# A minibinder for a ribosomal subunit interface protein

The target is a ribosomal subunit interface protein from Burkholderiales, possibly a single domain of it. The site spans several strands and a neighbouring helix.

Target sequence: MIVDIHGQEFTVTAALAEHVRRRLRFVLTRHSDRIQRVAVRVGDENGPRGGVDKYCRVQVHLRDARVAMVEDVGVDMYAAIDRAAERVGRVVVKHLDRAHPVRGAMRHFVRPARNRHEPVIPGHHQGDFT

Starting binder, 76 residues: MSKEKLKERTKKMLRIMLKEARELGVKDLNAEDIKVDKDDNILELENAPFIIDPKGLSKEELKEIAKEVIEELKKQ

The target's strands offer nonpolar V67, M69, V70 and V73 among charged side chains, while its helix carries V91 between basic R87 and K94. All structures and outcomes here are computed predictions, not measurements.

At the start, the binder's first helix lies across target M69, and its third strand hydrogen-bonds to that residue's backbone. Each step makes substitutions in the parent, the best design so far, and is compared with it. Residues belong to the binder unless marked as the target's.

## The first helix, third strand and loops

Step 1, E20D/I51V, leaves predicted binding essentially unchanged. The shorter D20 loses the hydrogen bond to target Q59. In a shifted pose, V51 keeps its backbone bond to target M69 and adds one to target V67. Gain and loss may offset each other, and neither substitution is kept.

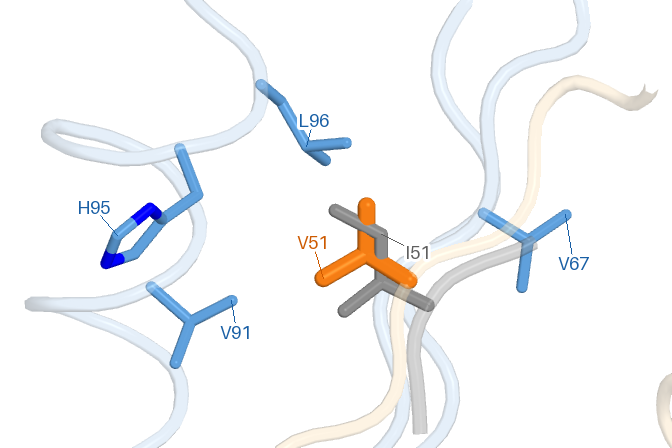
I51V beside target V67, V91 and H95, with the old side chain gray, the new one orange and target residues blue. The close-ups each come from a single predicted structure, whose polar contacts are dashed; the description keeps to bonds found in a majority of the models.

Step 2 makes L24A/D37L, and the predicted effect is neutral. Position 24 loses a marginal contact with target A65. Loop residue 37 trades a salt bridge with target K94 for packing against target R98, and as the pose moves, K12 pairs with target E45. The parent stays.

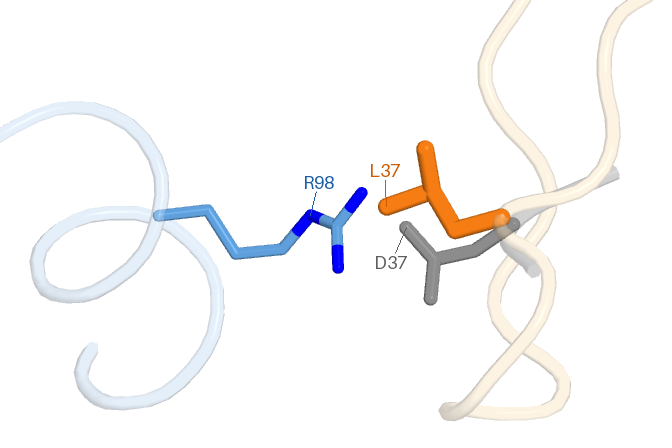
D37L near target R98, with the old binder overlaid on the new pose.

In step 3, I16T/D37A reduces predicted binding. The parent's I16 rests against target R57 and M69, and its D37 pairs with target K94. The substitutions remove nonpolar surface and a charge, but the variant cannot be placed reliably, so its contacts are unknown.

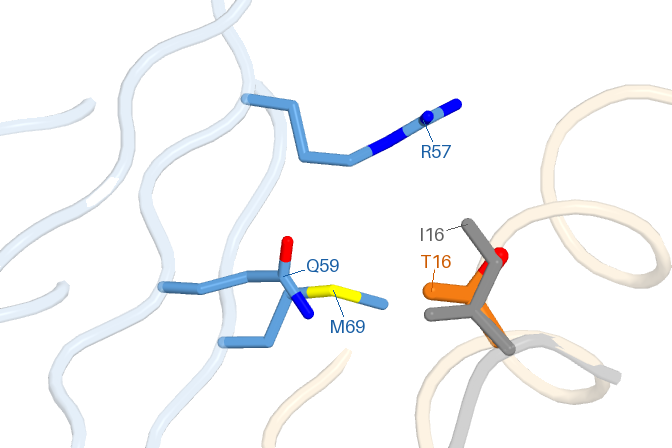
I16T with target R57, Q59 and M69.

Step 4, A48I/P54W, is about level with the parent by the score and is not kept. Loop position 48 still makes no lasting contact, and W54 only grazes target R87, as proline does. The pose moves, but the extra bulk finds little to hold.

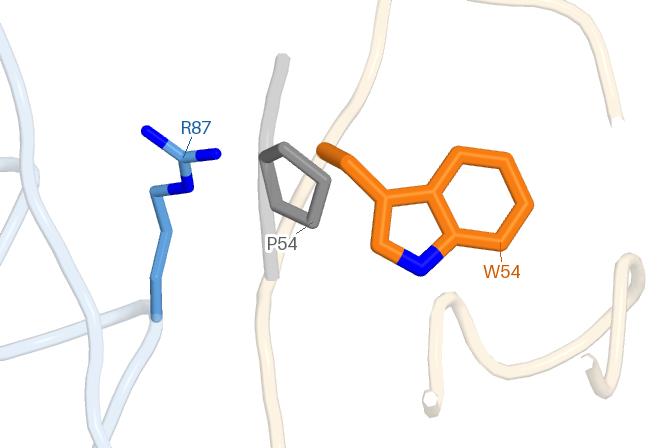
P54W beside target R87.

With M1E/R9Y/L24G/D37R in step 5, predicted binding is about the same. Y9 replaces salt bridges to target E45 and E71 with hydrogen bonds to target R87 and the target E71 backbone. E1 and G24 have no stable contacts, and R37 brings a like charge near target R98. In the altered pose, K12 takes over both salt bridges, which may compensate. The starting design remains the parent.

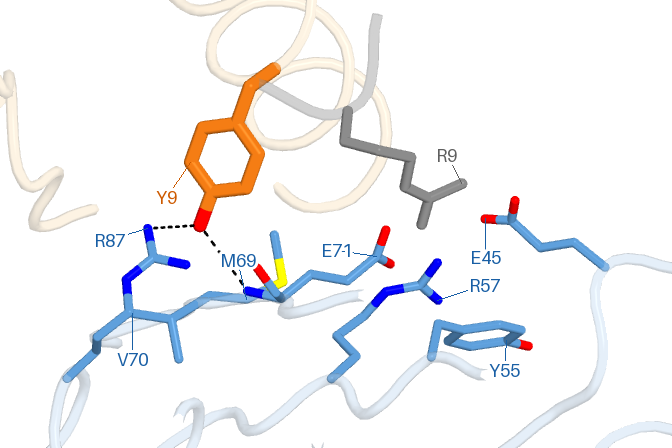
R9Y among target E45, Y55, E71 and R87.

Step 6, K12D/I51V/D53E/K55S, improves predicted binding. Reversing the charge at helix position 12 creates a salt bridge with target R57, and S55 removes a positive charge near target R83. The pose shifts and strand pairing extends: V51 makes backbone hydrogen bonds with target V67 and M69, and E53 with target M69 and E71. Where binder D53 forms a salt bridge with target R87, the longer glutamate lies against target V70, R87 and V91. Both charge matching and pairing plausibly help, and all four substitutions are carried forward.

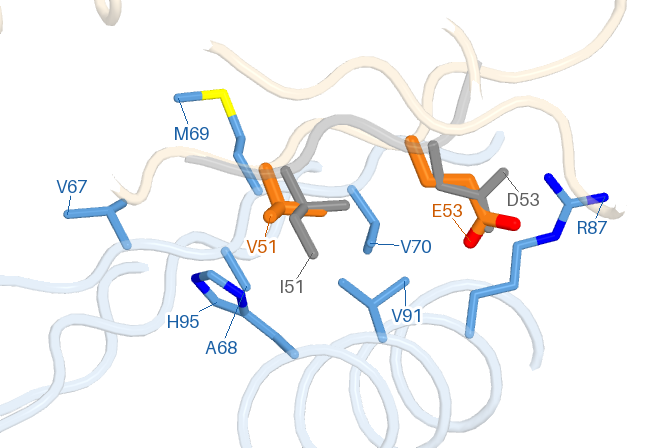
D53E and I51V with target V67, M69, V70, R87 and V91.

## Around the second strand and the charged contacts

Step 7, L45I/E46R, is superior by the score and becomes the parent. Neither position, in the second strand and the following loop, holds a target contact before or after, and P49 loses a hydrogen bond to target H95. The contacts do not explain the gain.

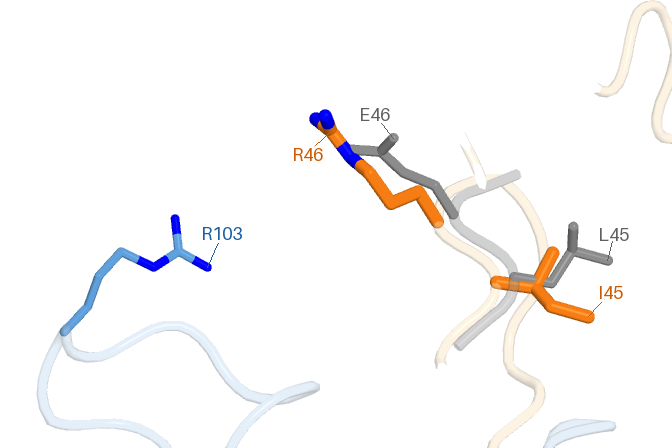
E46R and L45I with target R103.

Step 8 introduces D12E/D37A, which is expected to reduce affinity. E12 keeps the charge but loses the salt bridge to target R57, suggesting that side-chain length matters here. A37 also gives up a light touch on target R98, so the cause is not isolated.

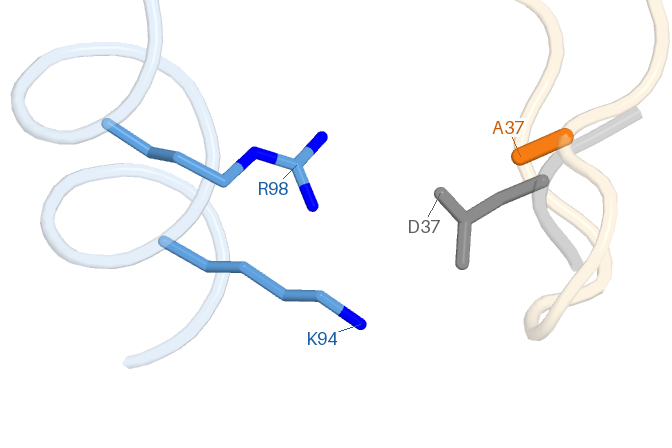
D37A near target K94 and R98.

## The centre of the interface

For step 9, R9Q/E53D, the predicted effect is strongly negative. In the parent, R9 bridges to target E45 and E71, while E53 pairs with the target strand. Glutamine lacks the charge for those bridges, and aspartate offers less reach toward target V70 and V91. Either could matter, but the model gives no dependable pose to inspect.

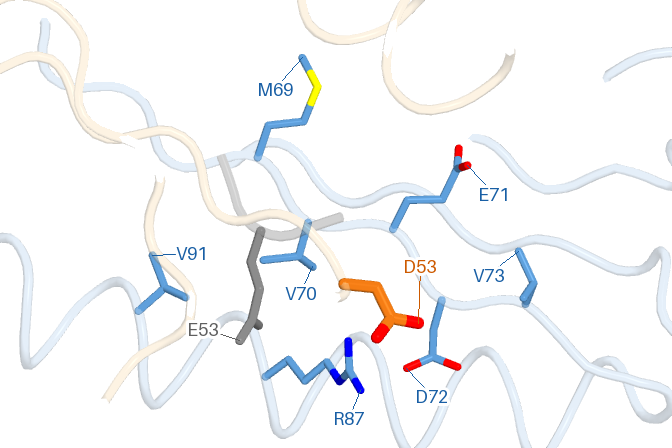
E53D overlaid on the parent's pose, with target M69, V70, E71, R87 and V91.

Step 10, M13L/E20Y/D37W/E53Y, is far inferior by the score. L13 still lies against target M69, Y20 gains packing on target V67, and W37 finds no partner. Y53, however, loses the backbone bonds to target M69 and E71, and the displaced binder loses the bridge from D12 to target R57. An aromatic ring may fit poorly where glutamate sits.

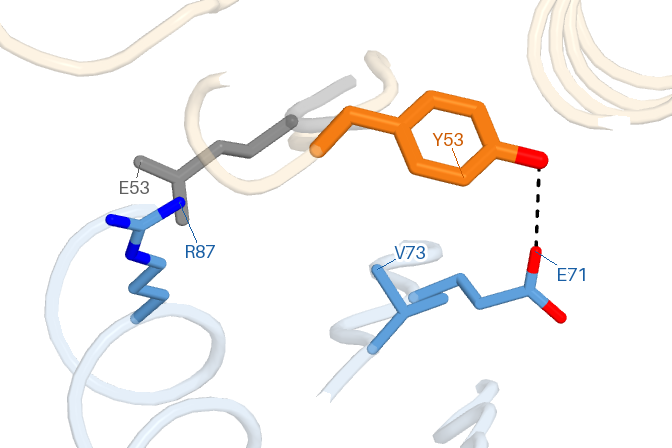
E53Y near target E71, V73 and R87, with the old binder overlaid on the new pose.

In step 11, M17Y/D39V makes the design much less likely to bind, by the model. M17 covers target V67 and M69, whereas Y17 reaches only the valine, and V39 loses a faint contact with target K94. The pose changes, and P49 and F50 let go of target V67. Flexible methionine may suit this nonpolar patch better than a rigid ring.

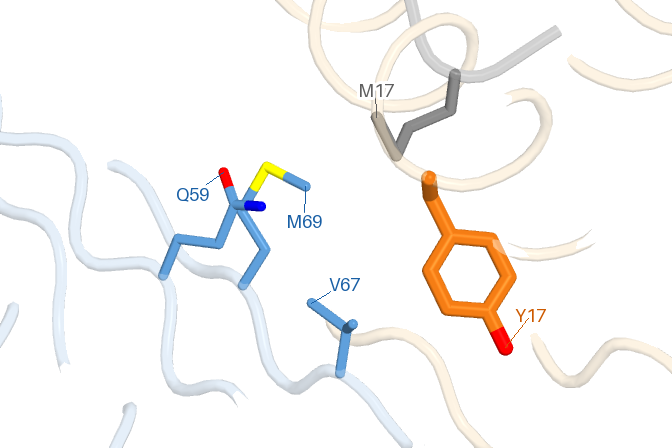
M17Y with target Q59, V67 and M69.

## The first strand and the rim

Step 12, I34V/L62A, is expected to enhance affinity, and both substitutions are kept. They shorten side chains in the first strand and second helix that have no lasting target contact in either form. Packing on target V91 passes from V51 to I42. A small internal adjustment is possible, but the contacts give no clear reason.

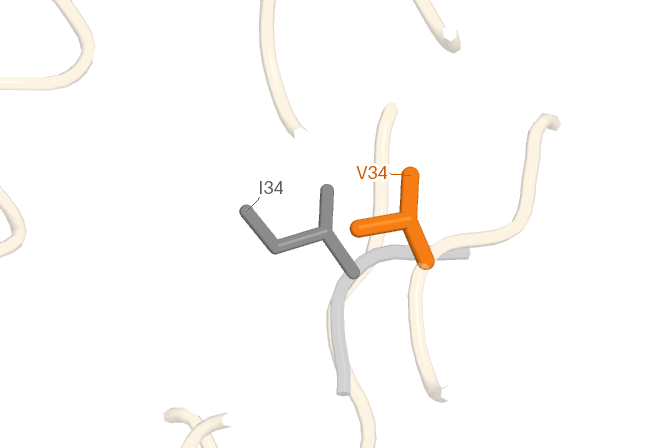
I34V, with no target residue close enough to draw.

Step 13 combines I16L/E20D/D40S/P49I, and predicted binding is greatly reduced. L16 remains in loose contact, D20 gains a hydrogen bond to target Q59, and I49 preserves the backbone bond to target V67. Neutral S40 cannot keep the salt bridge to target K94, and the shifted pose also breaks those from D12 to target R57 and from E44 to target R98. These lost charge pairs are a plausible cause.

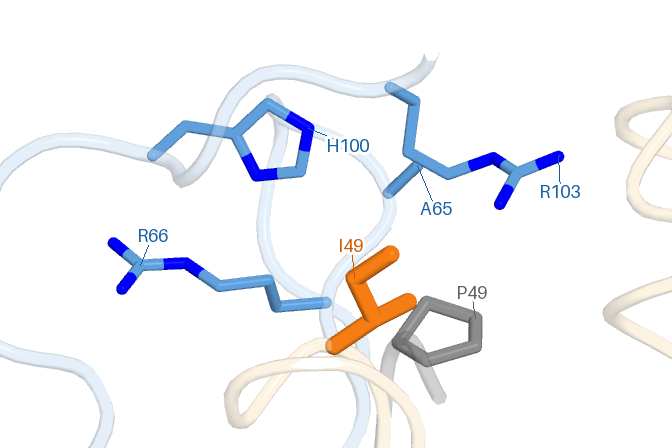
P49I with target A65, R66, H100 and R103.

The predicted effect of step 14, M1V/S55V, is negative. M1 touches target E45, D53 and V73 and bonds to the backbone of target V52, but the shorter V1 retains only target V73. V55 settles against target R87. E53 gains a salt bridge to that arginine but loses its packing on target V70 and its backbone bond to target E71, apparently a poor exchange.

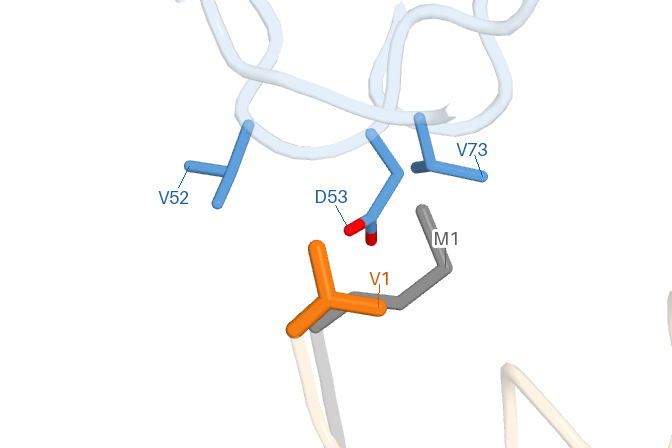
M1V near target V52, D53 and V73, with the old binder overlaid on the new pose.

## The first helix over target M69

Step 15, I16T/V36L, is much inferior to the parent by the score. Like isoleucine, T16 only brushes target R57 and M69, and first-strand position 36 stays out of contact. E53 gains polar bonds to target R87 and leaves target V70. These modest changes do not readily explain so large a drop.

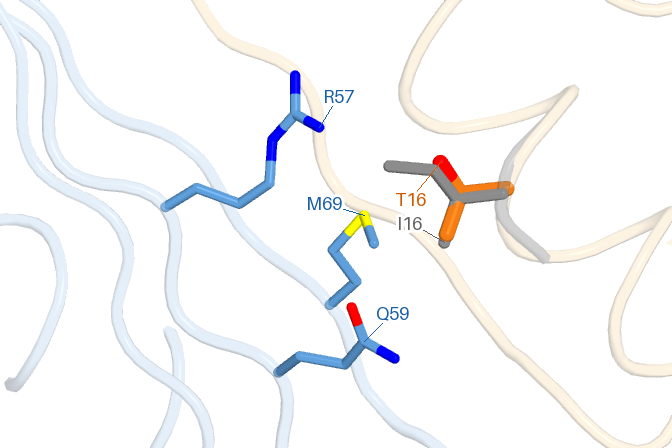
I16T with target R57, Q59 and M69, the old binder overlaid on the new pose.

In step 16, L14V/I16T/E20D/I52L sharply reduces predicted binding. T16 and L52 both move from glancing contact to packing against target M69, while D20 loses light contacts with target H61 and V67. Position 14 touches the target in neither form, so any effect there may act through the binder's own fold.

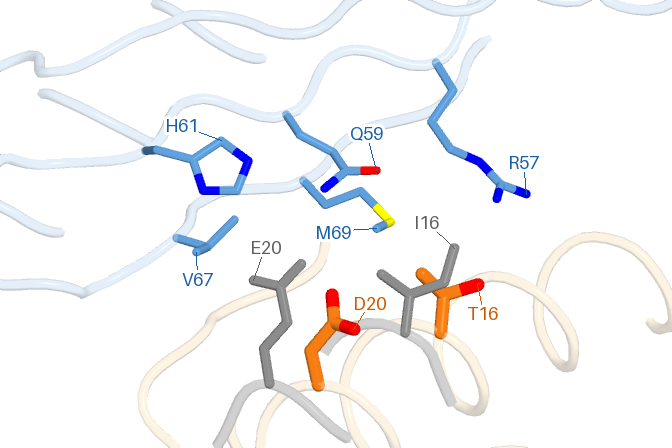
I16T and E20D with target R57, Q59, H61, V67 and M69.

Step 17 makes only I16T/E20D, and the predicted effect is strongly negative. T16 just reaches target M69, D20 has no stable partner, and M13 comes off target V70. L14V and I52L are therefore not needed for a large loss, although the two remaining substitutions are not separated.

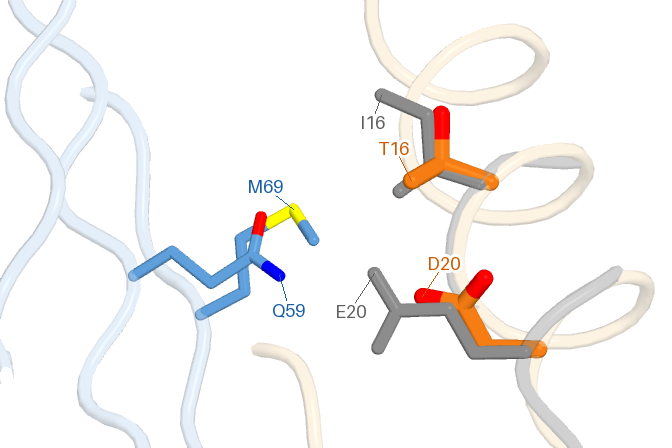
I16T and E20D near target Q59 and M69, with the old binder overlaid on the new pose.

Step 18, I16T/I42P, is expected to reduce affinity greatly. T16 rests on target M69, but loop residue 42 loses target V91 and keeps only target K94. The pose shifts, forming new contacts along the target helix while separating E44 from target R98 and V51 from target A68. Proline restricts the backbone and may reshape this loop.

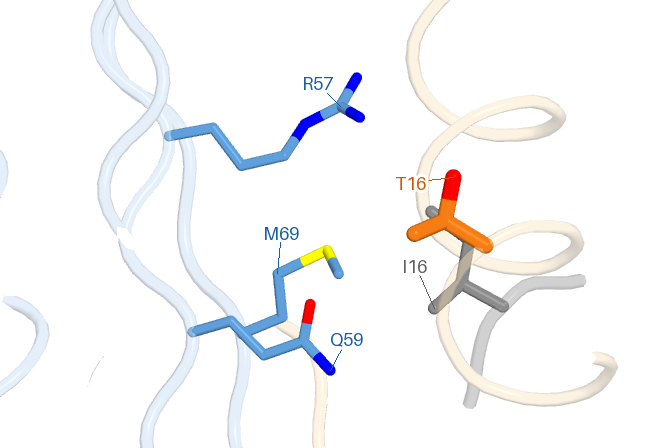
I16T beside target R57, Q59 and M69.

With I16T/D28N in step 19, predicted binding is improved, and both substitutions are kept. T16 sits against target M69, which I16 only grazes, and M13 loses contact with target R57. Loop position 28 sheds a negative charge without engaging the target. The same T16 packing appears in steps 16 and 18, so it cannot alone explain the gain. The outcome of I16T seems to depend on what accompanies it.

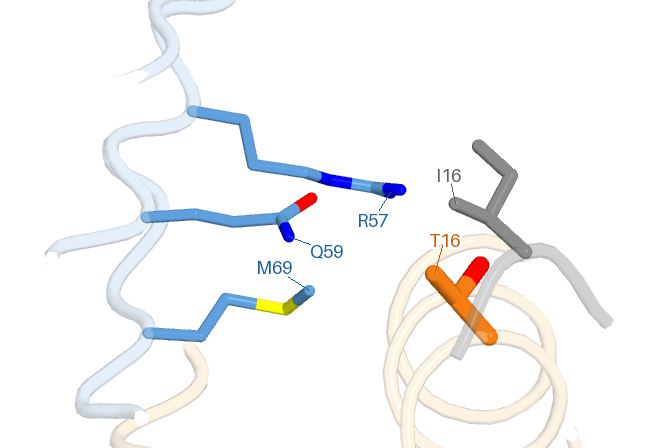
I16T and target residues R57, Q59 and M69.

## The whole interface

The design from step 19 is the best overall, with predicted binding far above that of the start. It carries K12D/I16T/D28N/I34V/L45I/E46R/I51V/D53E/K55S/L62A.

Final binder: MSKEKLKERTKDMLRTMLKEARELGVKNLNAEDVKVDKDDNILEIRNAPFVIEPSGLSKEEAKEIAKEVIEELKKQ

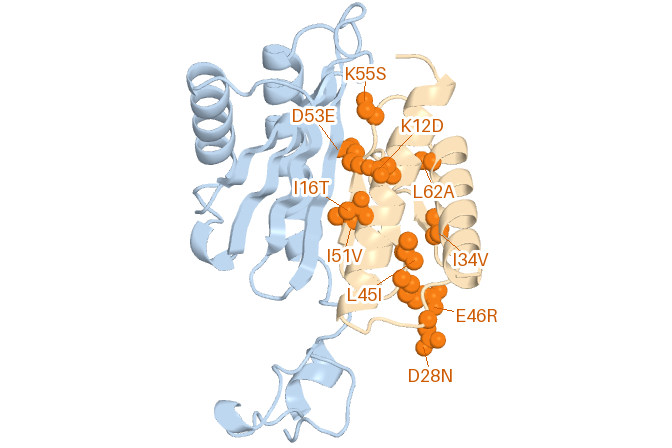
The final complex, with the target pale blue, the binder pale orange and side chains that differ from the start as orange spheres.

The predictions favor a binder strand whose backbone at positions 49, 51 and 53 pairs with target V67, M69 and E71. A compact valine fits at 51, and glutamate at 53 both packs against target V70 and V91 and pairs with target R87. Flexible methionines at 13 and 17 cover the patch around target M69, isoleucine at 42 meets target V91, and methionine at 1 reaches across target E45, D53 and V73.

Around this centre, the model favors complementary charges: arginine at 9 for target E45 and E71, aspartate at 12 for target R57, and acids at 37, 40 and 44 for target K94 and R98. Not every pair is indispensable, since early variants replace R9 or D37 with little predicted change.

The predictions argue against tyrosine at 17 or 53, proline at 42, valine at 1, glutamate at 12 and, in the later parents, aspartate at 20 or 53. Each appears only alongside other substitutions, so these cautions are inferences. Residues away from the target may matter too, as predicted binding twice improves through changes made only there.